Substitutions in a minibinder against KdsD

The target, bacterial arabinose 5-phosphate isomerase KdsD (possibly one domain of it): MKRIRDIVGSRTEVYTVQKTDSVRRAAQEMTRRNVRAISVMDGDRLVGILSEWDIMTKVVAEGRDPDTTRVEEIMTPDPMTATPEATYAECLVTMLANDFQHLVVVTPEGKVLGTVSLGDLLSLDKKERDEALEFYEHFFQVY

The starting binder, 65 residues long: DPNFIITEENIEEYRQEIFDARNDKAALRRLASKFHRMAIEVRDQRTKDFLYEIALMAYLRALSL

Structure prediction before any mutation:
């Protein structure tokens, strides 16, 4: 059973921004990391998630200055989380059921390990994708 | 039921439910939600893992329609 720690540990560095960072600084970090969403912290505490959609709709479309707008002003607070022991299916079902494109991986102790996207989960190696497809074909008895 | 443990009869039953709904997007979404809620509630890890897998399968089929 594939678990989220196997995905995060192999492919995702820990990256966050502080709630008091400017939107410009957050956008620069997201660009450097090639991510469409990033975890927002208050010190060591997870407080939100910031997406490119938030920046486009709440900053750019509103004519706000990205140098003076703080992340906390436009972020989505209280983001959905998963533990490193969560399975691939658990995370995908959670994302699909809630129309989320991202989850924040957090240890039981509260340490943020990173953000997992729907694309991250779907970017499994060929073997893992073939196993998921085989389960589907067997369950439906496709002949 | 938190104490539910999956049996072979349950597996066949759930397979049939999903198959019967295979071309009905709304029915598949309802099944996916049902299995998801069951997966959250059950304590047995093997049963929980199975319920998440079939919830995912129903959800993905629904999206393909």

The site includes a target helix carrying Ala89 through Ala97 and a stretch near the C-terminus carrying Tyr136, Phe139 and Phe140. The binder's third helix lies across both and also reaches target Met1. From its first helix, Arg15 meets Phe139 and Ile18 meets Phe140; from its second, His36 meets Val93.

All structures and binding effects described here are computed, not measured. Each mutant is made from the baseline, the best design so far, and compared with it.

(1) With L60Y, the modelled complex seems more tightly bound. Leu60, in the binder's third helix, has no lasting target contact, whereas tyrosine rests against target Leu122 and Asp125 and hydrogen-bonds to the aspartate. A longer ring with a polar tip plausibly suits this partly greasy, partly charged patch. L60Y enters the baseline.

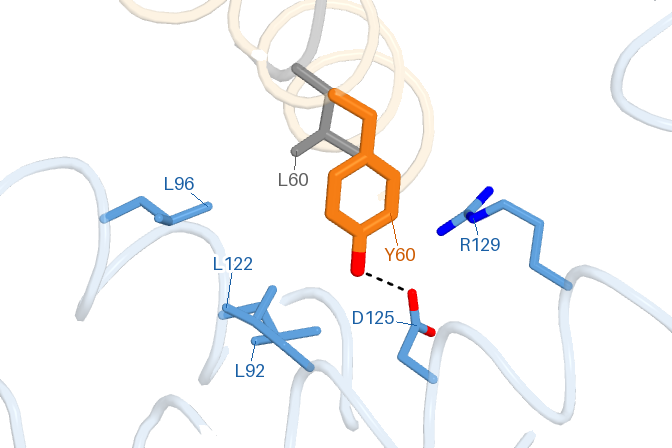
L60Y near target Leu122, Asp125 and Arg129, with the old side chain gray, the new one orange and target residues blue. Dashes in these pictures mark polar contacts in a single prediction; the description keeps to bonds found in a majority of the models.

(2) By the model's reckoning, the M57W mutant is a weaker binder than the baseline. Met57, on the same helix, lies against target Arg129 and Phe139; tryptophan trades both for Tyr136. The rigid indole may fit this space less well than a flexible chain, and methionine stays.

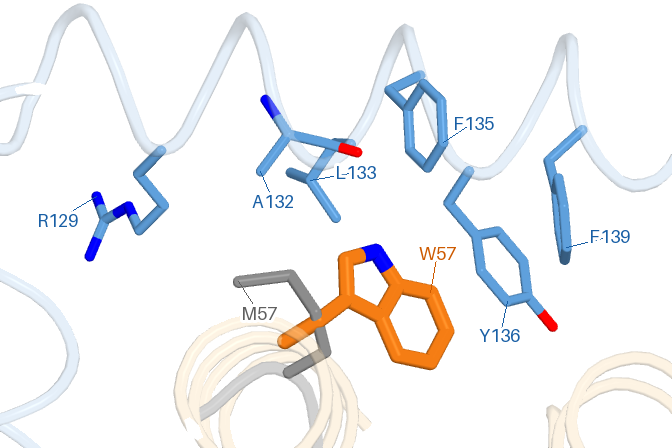
M57W with target Arg129, Tyr136 and Phe139.

(3) Once R15E, L56F, Y59W and R61K are combined, binding is expected to fall far below the baseline. No reliable pose emerges, so the new contacts are unknown. In the baseline, binder Leu56 sits against target Ala89, Leu92 and Val93, and Tyr59 against Leu96 and Ala97. Enlarging both could crowd that helix, though no single substitution can be blamed.

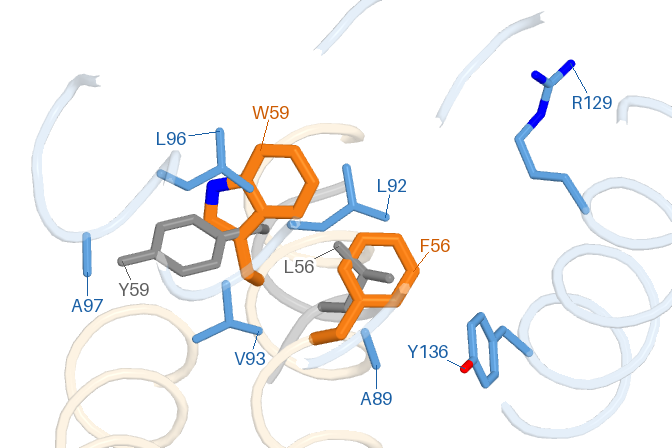
L56F and Y59W with target Ala89, Leu92, Val93, Leu96 and Ala97.

(4) R15L, Q16E, R30S and H36Y, applied together, yield a much looser predicted binder. Again the model cannot place it with confidence. Of the original binder residues, only Arg15 and His36 hold the target steadily, at Phe139 and Val93. Tyrosine may be too large at position 36, but it is not tested separately.

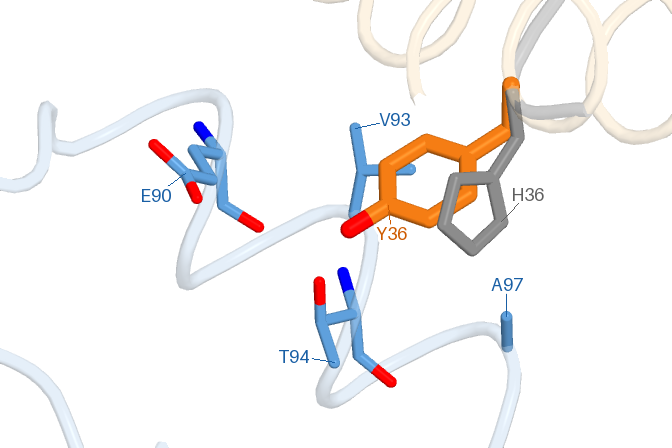
H36Y, laid onto the earlier design's pose, with target Glu90, Val93, Thr94 and Ala97.

(5) With R15S, Y52F and R61W, the modelled complex seems far more loosely bound. The pose is too uncertain to read. Binder Tyr52 covers target Ala89, Glu90 and Val93 in the baseline, and phenylalanine removes its hydroxyl. The mutant also shortens the side chain facing Phe139 and adds bulk at position 61, so the cause is unresolved.

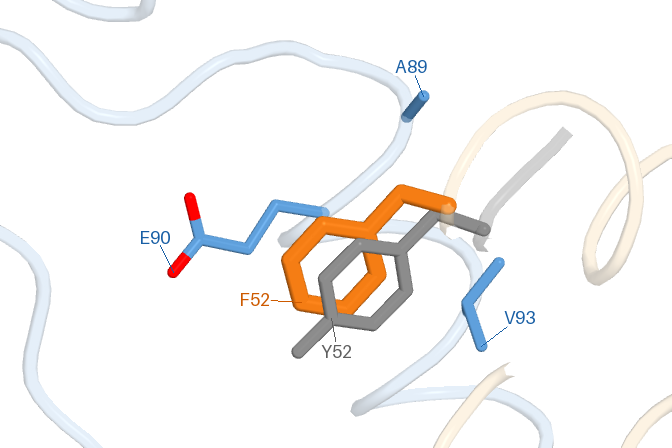
Y52F with target Ala89, Glu90 and Val93.

(6) The model rates the mutant carrying D49F, M57L and R61Q a much weaker binder than the baseline. Binder Phe49 keeps the aspartate's contact with target Met1 and adds Thr87. Leu57, however, loses methionine's hold on Arg129 and Phe139, while position 61 stays unengaged. The loss at 57 is a plausible contributor, consistent with mutant 2 but not isolated here.

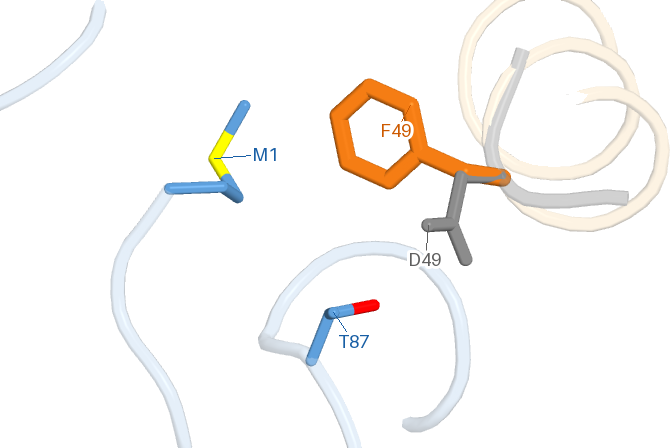
D49F with target Met1 and Thr87.

(7) With R15Y alone, binding is expected to decrease relative to the baseline. Binder Arg15 leans on target Phe139, whereas the tyrosine only grazes Tyr136 and Phe140, and the binder shifts on the target. In this background the ring appears to give up one contact without securing another.

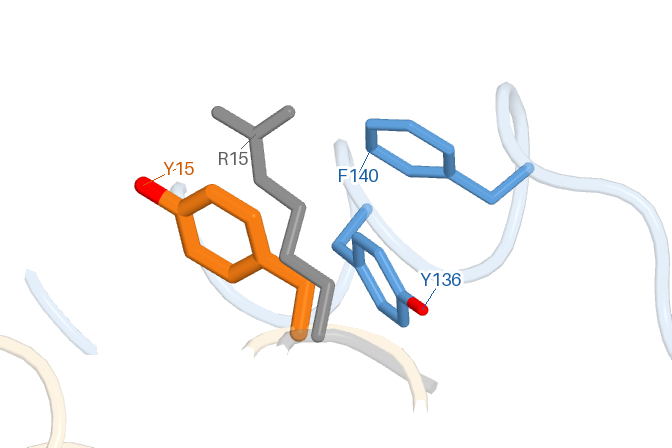
R15Y, with the old binder laid onto the new pose, beside target Tyr136 and Phe140.

(8) R15E, Q16E and F50M together yield a tighter predicted binder. Glu15 gives up the contact with target Phe139, position 16 remains unengaged, and Met50 just brushes target Met1, where Phe50 has no steady contact in the baseline. These contacts do not explain the gain. All three substitutions enter the baseline, and two of them also appear in mutants 3 and 4, showing how a poor combination can conceal acceptable changes.

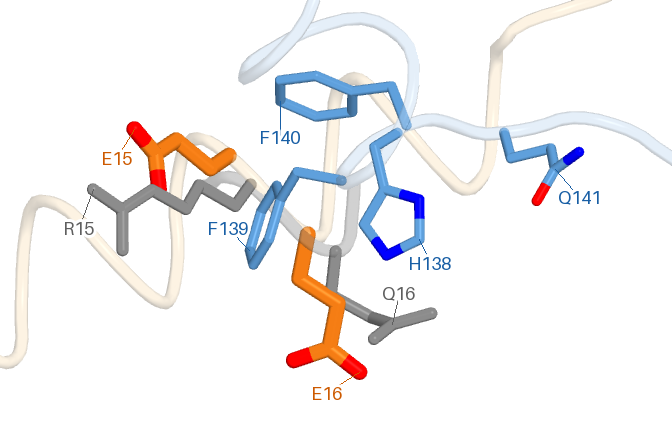
R15E and Q16E near target His138, Phe139, Phe140 and Gln141.

(9) With N10D, the modelled complex seems about as tightly bound as before. Neither residue at this first-helix position engages the target, so the added charge probably has little to act on. The baseline is unchanged.

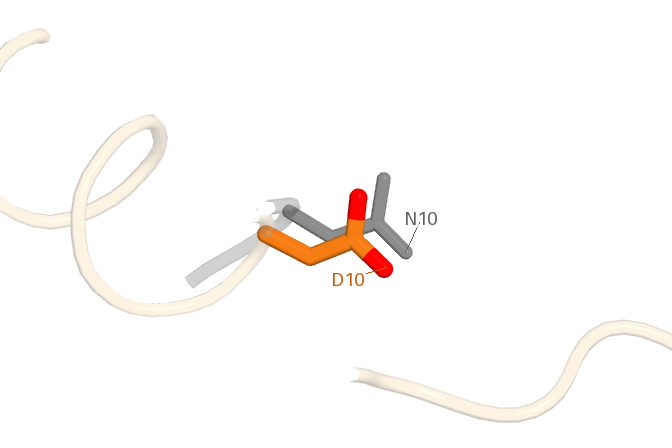
N10D, with no target residue close enough to be drawn.

(10) By the model's reckoning, the mutant with E15Y, E17Q and R46Y binds more weakly than the baseline. Binder Tyr15 now lies against target Tyr136 and Phe140, and Glu16 also reaches Phe140, while positions 17 and 46 make no lasting contact. Meanwhile, binder Glu53 loses its salt bridge to Arg129 and Tyr60 leaves Leu122. Gains on the first helix may be offset by poorer seating of the third.

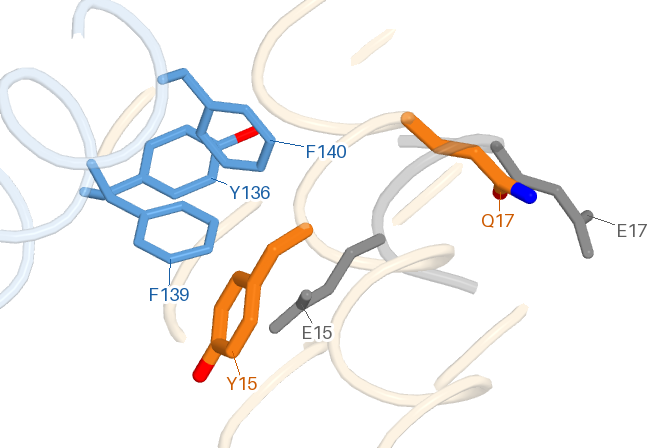
E15Y and E17Q near target Tyr136, Phe139 and Phe140.

(11) With R46Y alone, binding is expected to stay roughly level with the baseline. Position 46, in the third helix, engages nothing either way. Elsewhere, binder Ile18 gains target Tyr136, Tyr60 stops packing against Asp125, and Glu53 loses its Arg129 bridge and approaches the like-charged Glu128. The bridge thus looks dispensable, and R46Y by itself does not account for mutant 10. It is not kept.

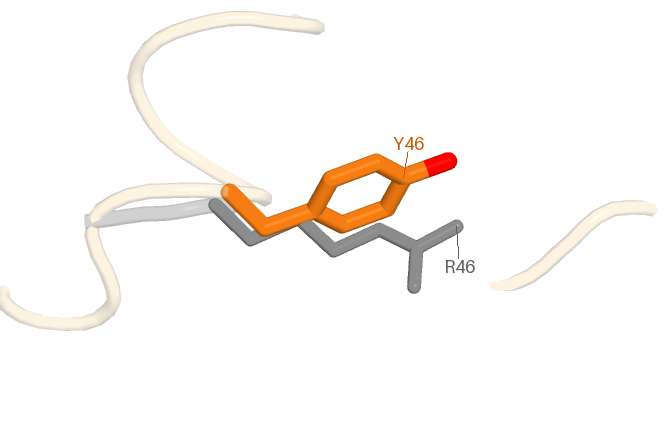
R46Y, with no target residue near enough to show.

(12) E53L, applied to this binder, yields a far looser predicted complex. Binder Glu53 sits against target Ala89 and pairs with Arg129; leucine does neither and touches Met1 instead. Binder Leu63 also loses Leu96. Since the bridge can go at little cost, the likelier problem is the lost Ala89 contact or a greasy side chain in partly charged surroundings. Glutamate stays.

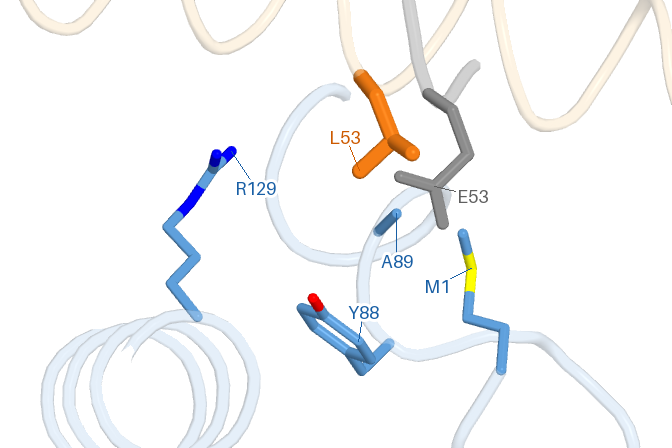
E53L with target Met1, Tyr88, Ala89 and Arg129.

(13) With N10D, E15Y, L28P and L63M, the modelled complex seems more tightly bound. Binder Tyr15 meets target Tyr136 and Phe140, Glu16 reaches Phe140, and Phe19 gains Leu133 and Tyr136. Asp10 and second-helix Pro28 make no steady contact, Met63 gives up leucine's contact with Leu96, and the Glu53 bridge disappears. Broader packing by the first helix may explain the gain, but Tyr15 also appears in two weaker mutants, so the credit belongs to the combination. All four enter the baseline.

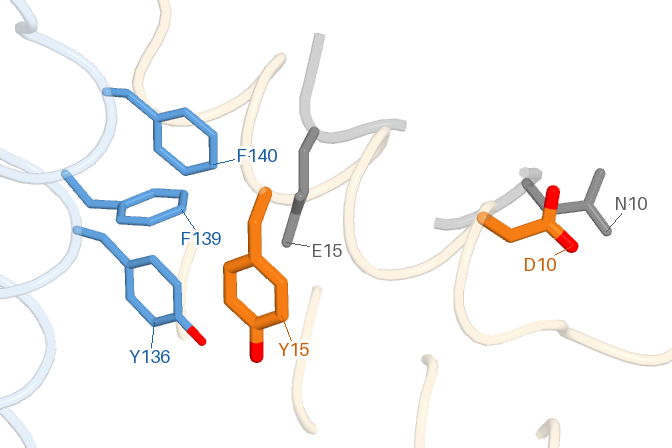
E15Y and N10D, with target Tyr136, Phe139 and Phe140.

(14) The model judges the mutant with Y15L, S33A and Y60L a weaker binder than the baseline. Binder Leu15 retains both aromatic partners, and position 33 stays unengaged. Leu60 keeps target Arg129 and Leu133 but loses Leu122 and Asp125, including the hydrogen bond, while binder Met57 moves from Ala132 to Leu133 and Tyr136. Read alongside mutant 1, this points to the loss of Tyr60 as a likely cause.

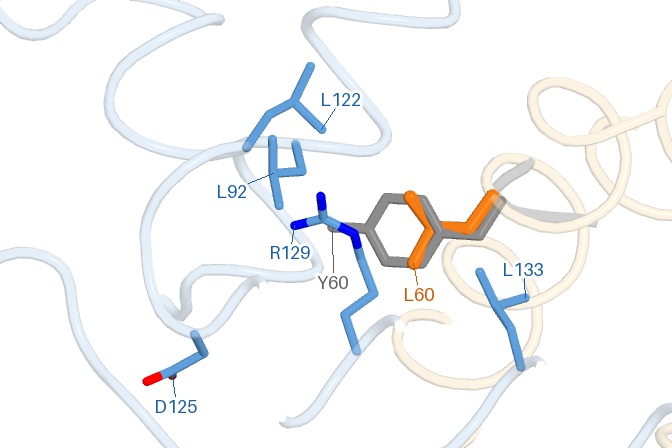
Y60L with target Leu122, Asp125, Arg129 and Leu133.

(15) Once F19L is made, binding is expected to decrease relative to the baseline. Binder Phe19 spans target Leu133, Tyr136, Glu137 and Phe140; leucine keeps the first three but swaps Phe140 for Val142. Binder Tyr15 also loses Phe140, Met57 loses Ala132 and Tyr60 loses Leu133. New contacts from binder Arg22 to Val142 and Tyr143, and a restored Glu53 bridge, do not compensate. The flat ring probably helps organize this aromatic cluster, and it stays.

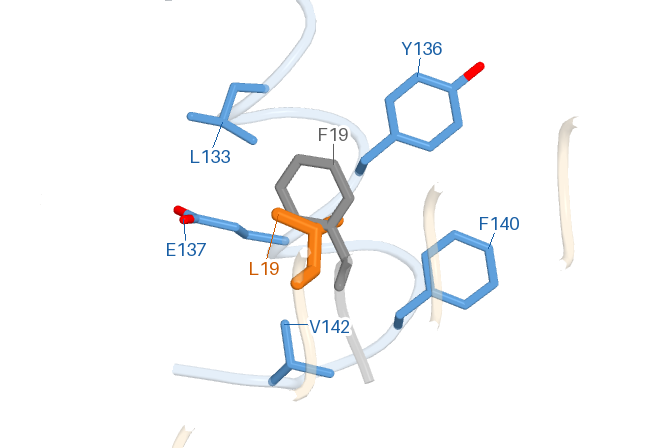
F19L with target Leu133, Tyr136, Glu137, Phe140 and Val142.

(16) E16Q yields a predicted binder about equivalent to the baseline. Glutamate and glutamine both rest against target Phe140, suggesting that this contact uses their shared shape more than the charge. Glu16 remains.

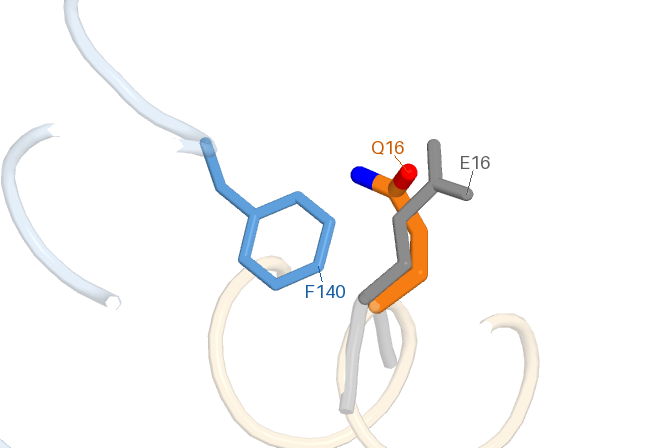
E16Q beside target Phe140.

(17) With Y15F, E16Q and M50L, the modelled complex seems more loosely bound. Binder Phe15 and Gln16 keep their predecessors' partners, Leu50 sits more firmly on target Met1, Met57 gains Leu133, and the Glu53 bridge returns. The contacts do not explain the decline. Because E16Q is neutral alone, suspicion falls on the missing hydroxyl at 15, the branched chain at 50, or their combination.

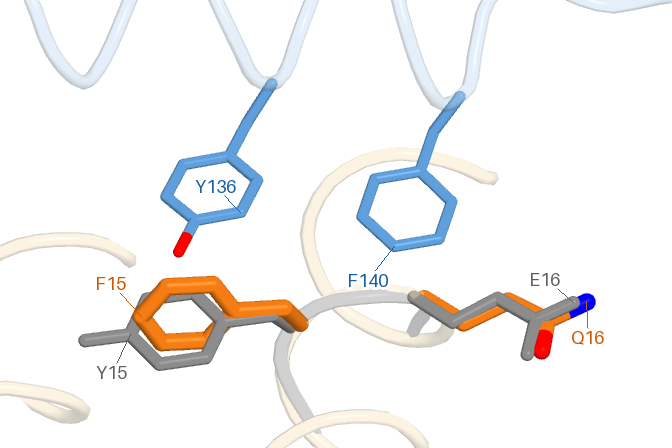
Y15F and E16Q with target Tyr136 and Phe140.

(18) By the model's reckoning, the mutant with E12D, D49P, E53R and L56V is a far weaker binder than the baseline. Binder Arg53 keeps target Ala89 and forms salt bridges to Asp125 and Glu128, while Pro49 and Val56 retain their predecessors' partners. Asp12 loses a faint touch on Phe140, and Tyr15 loses that residue too. Proline and valine could both destabilize the third helix, and valine offers less surface for packing, but neither is isolated. The new salt bridges do not rescue the combination.

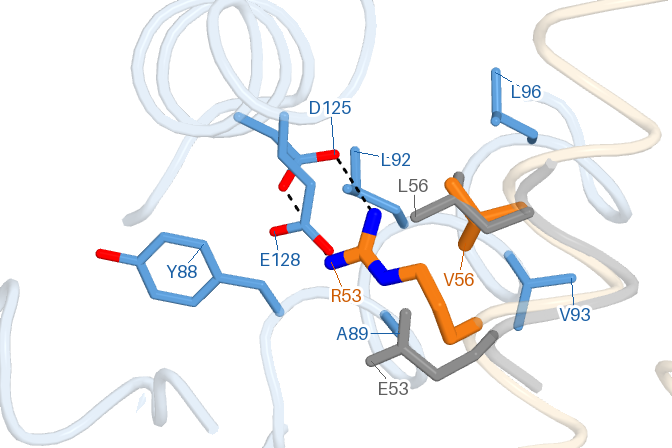
L56V and E53R with target Ala89, Leu92, Val93, Asp125 and Glu128.

The best design is mutant 13, which carries N10D, R15Y, Q16E, L28P, F50M, L60Y and L63M relative to the start. It is predicted to bind far better than the starting binder, with a confidently modelled interface.

Its sequence: DPNFIITEEDIEEYYEEIFDARNDKAAPRRLASKFHRMAIEVRDQRTKDMLYEIALMAYYRAMSL

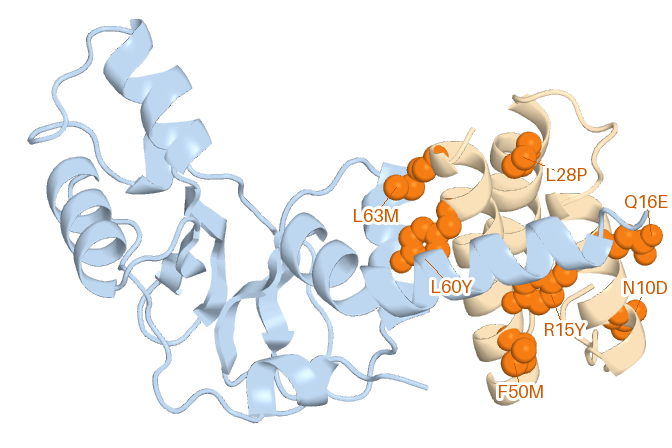
The final complex, with the target pale blue, the binder pale orange and side chains that differ from the start as orange spheres.

The predictions favor a binder that covers both parts of the site. On the target helix from Ala89 to Ala97, binder His36, Tyr52, Ala55, Leu56 and Tyr59 converge on Val93 and its neighbors. Mutants resizing these side chains fare badly, though always with other substitutions present. Position 53 favors glutamate against Ala89, and position 57 favors flexible methionine, which ends up against Ala132.

Toward the target's C-terminus, the predictions favor aromatic side chains. The clearest cases are binder Tyr60, reaching Leu122 and hydrogen-bonding to Asp125, and Phe19, covering Leu133, Tyr136, Glu137 and Phe140. Tyr15 joins that cluster, though its value depends on the background, and position 16 accepts glutamate or glutamine. At the edges, binder Asp49 touches Met1 and Arg61 pairs with Glu137, neither tested alone.

The predictions argue against leucine at 19, 53 or 60, tryptophan at 57, and several simultaneous changes to the face that meets Val93. They also give little reason to chase salt bridges from position 53, which appear in several of the weaker mutants and are absent from the best.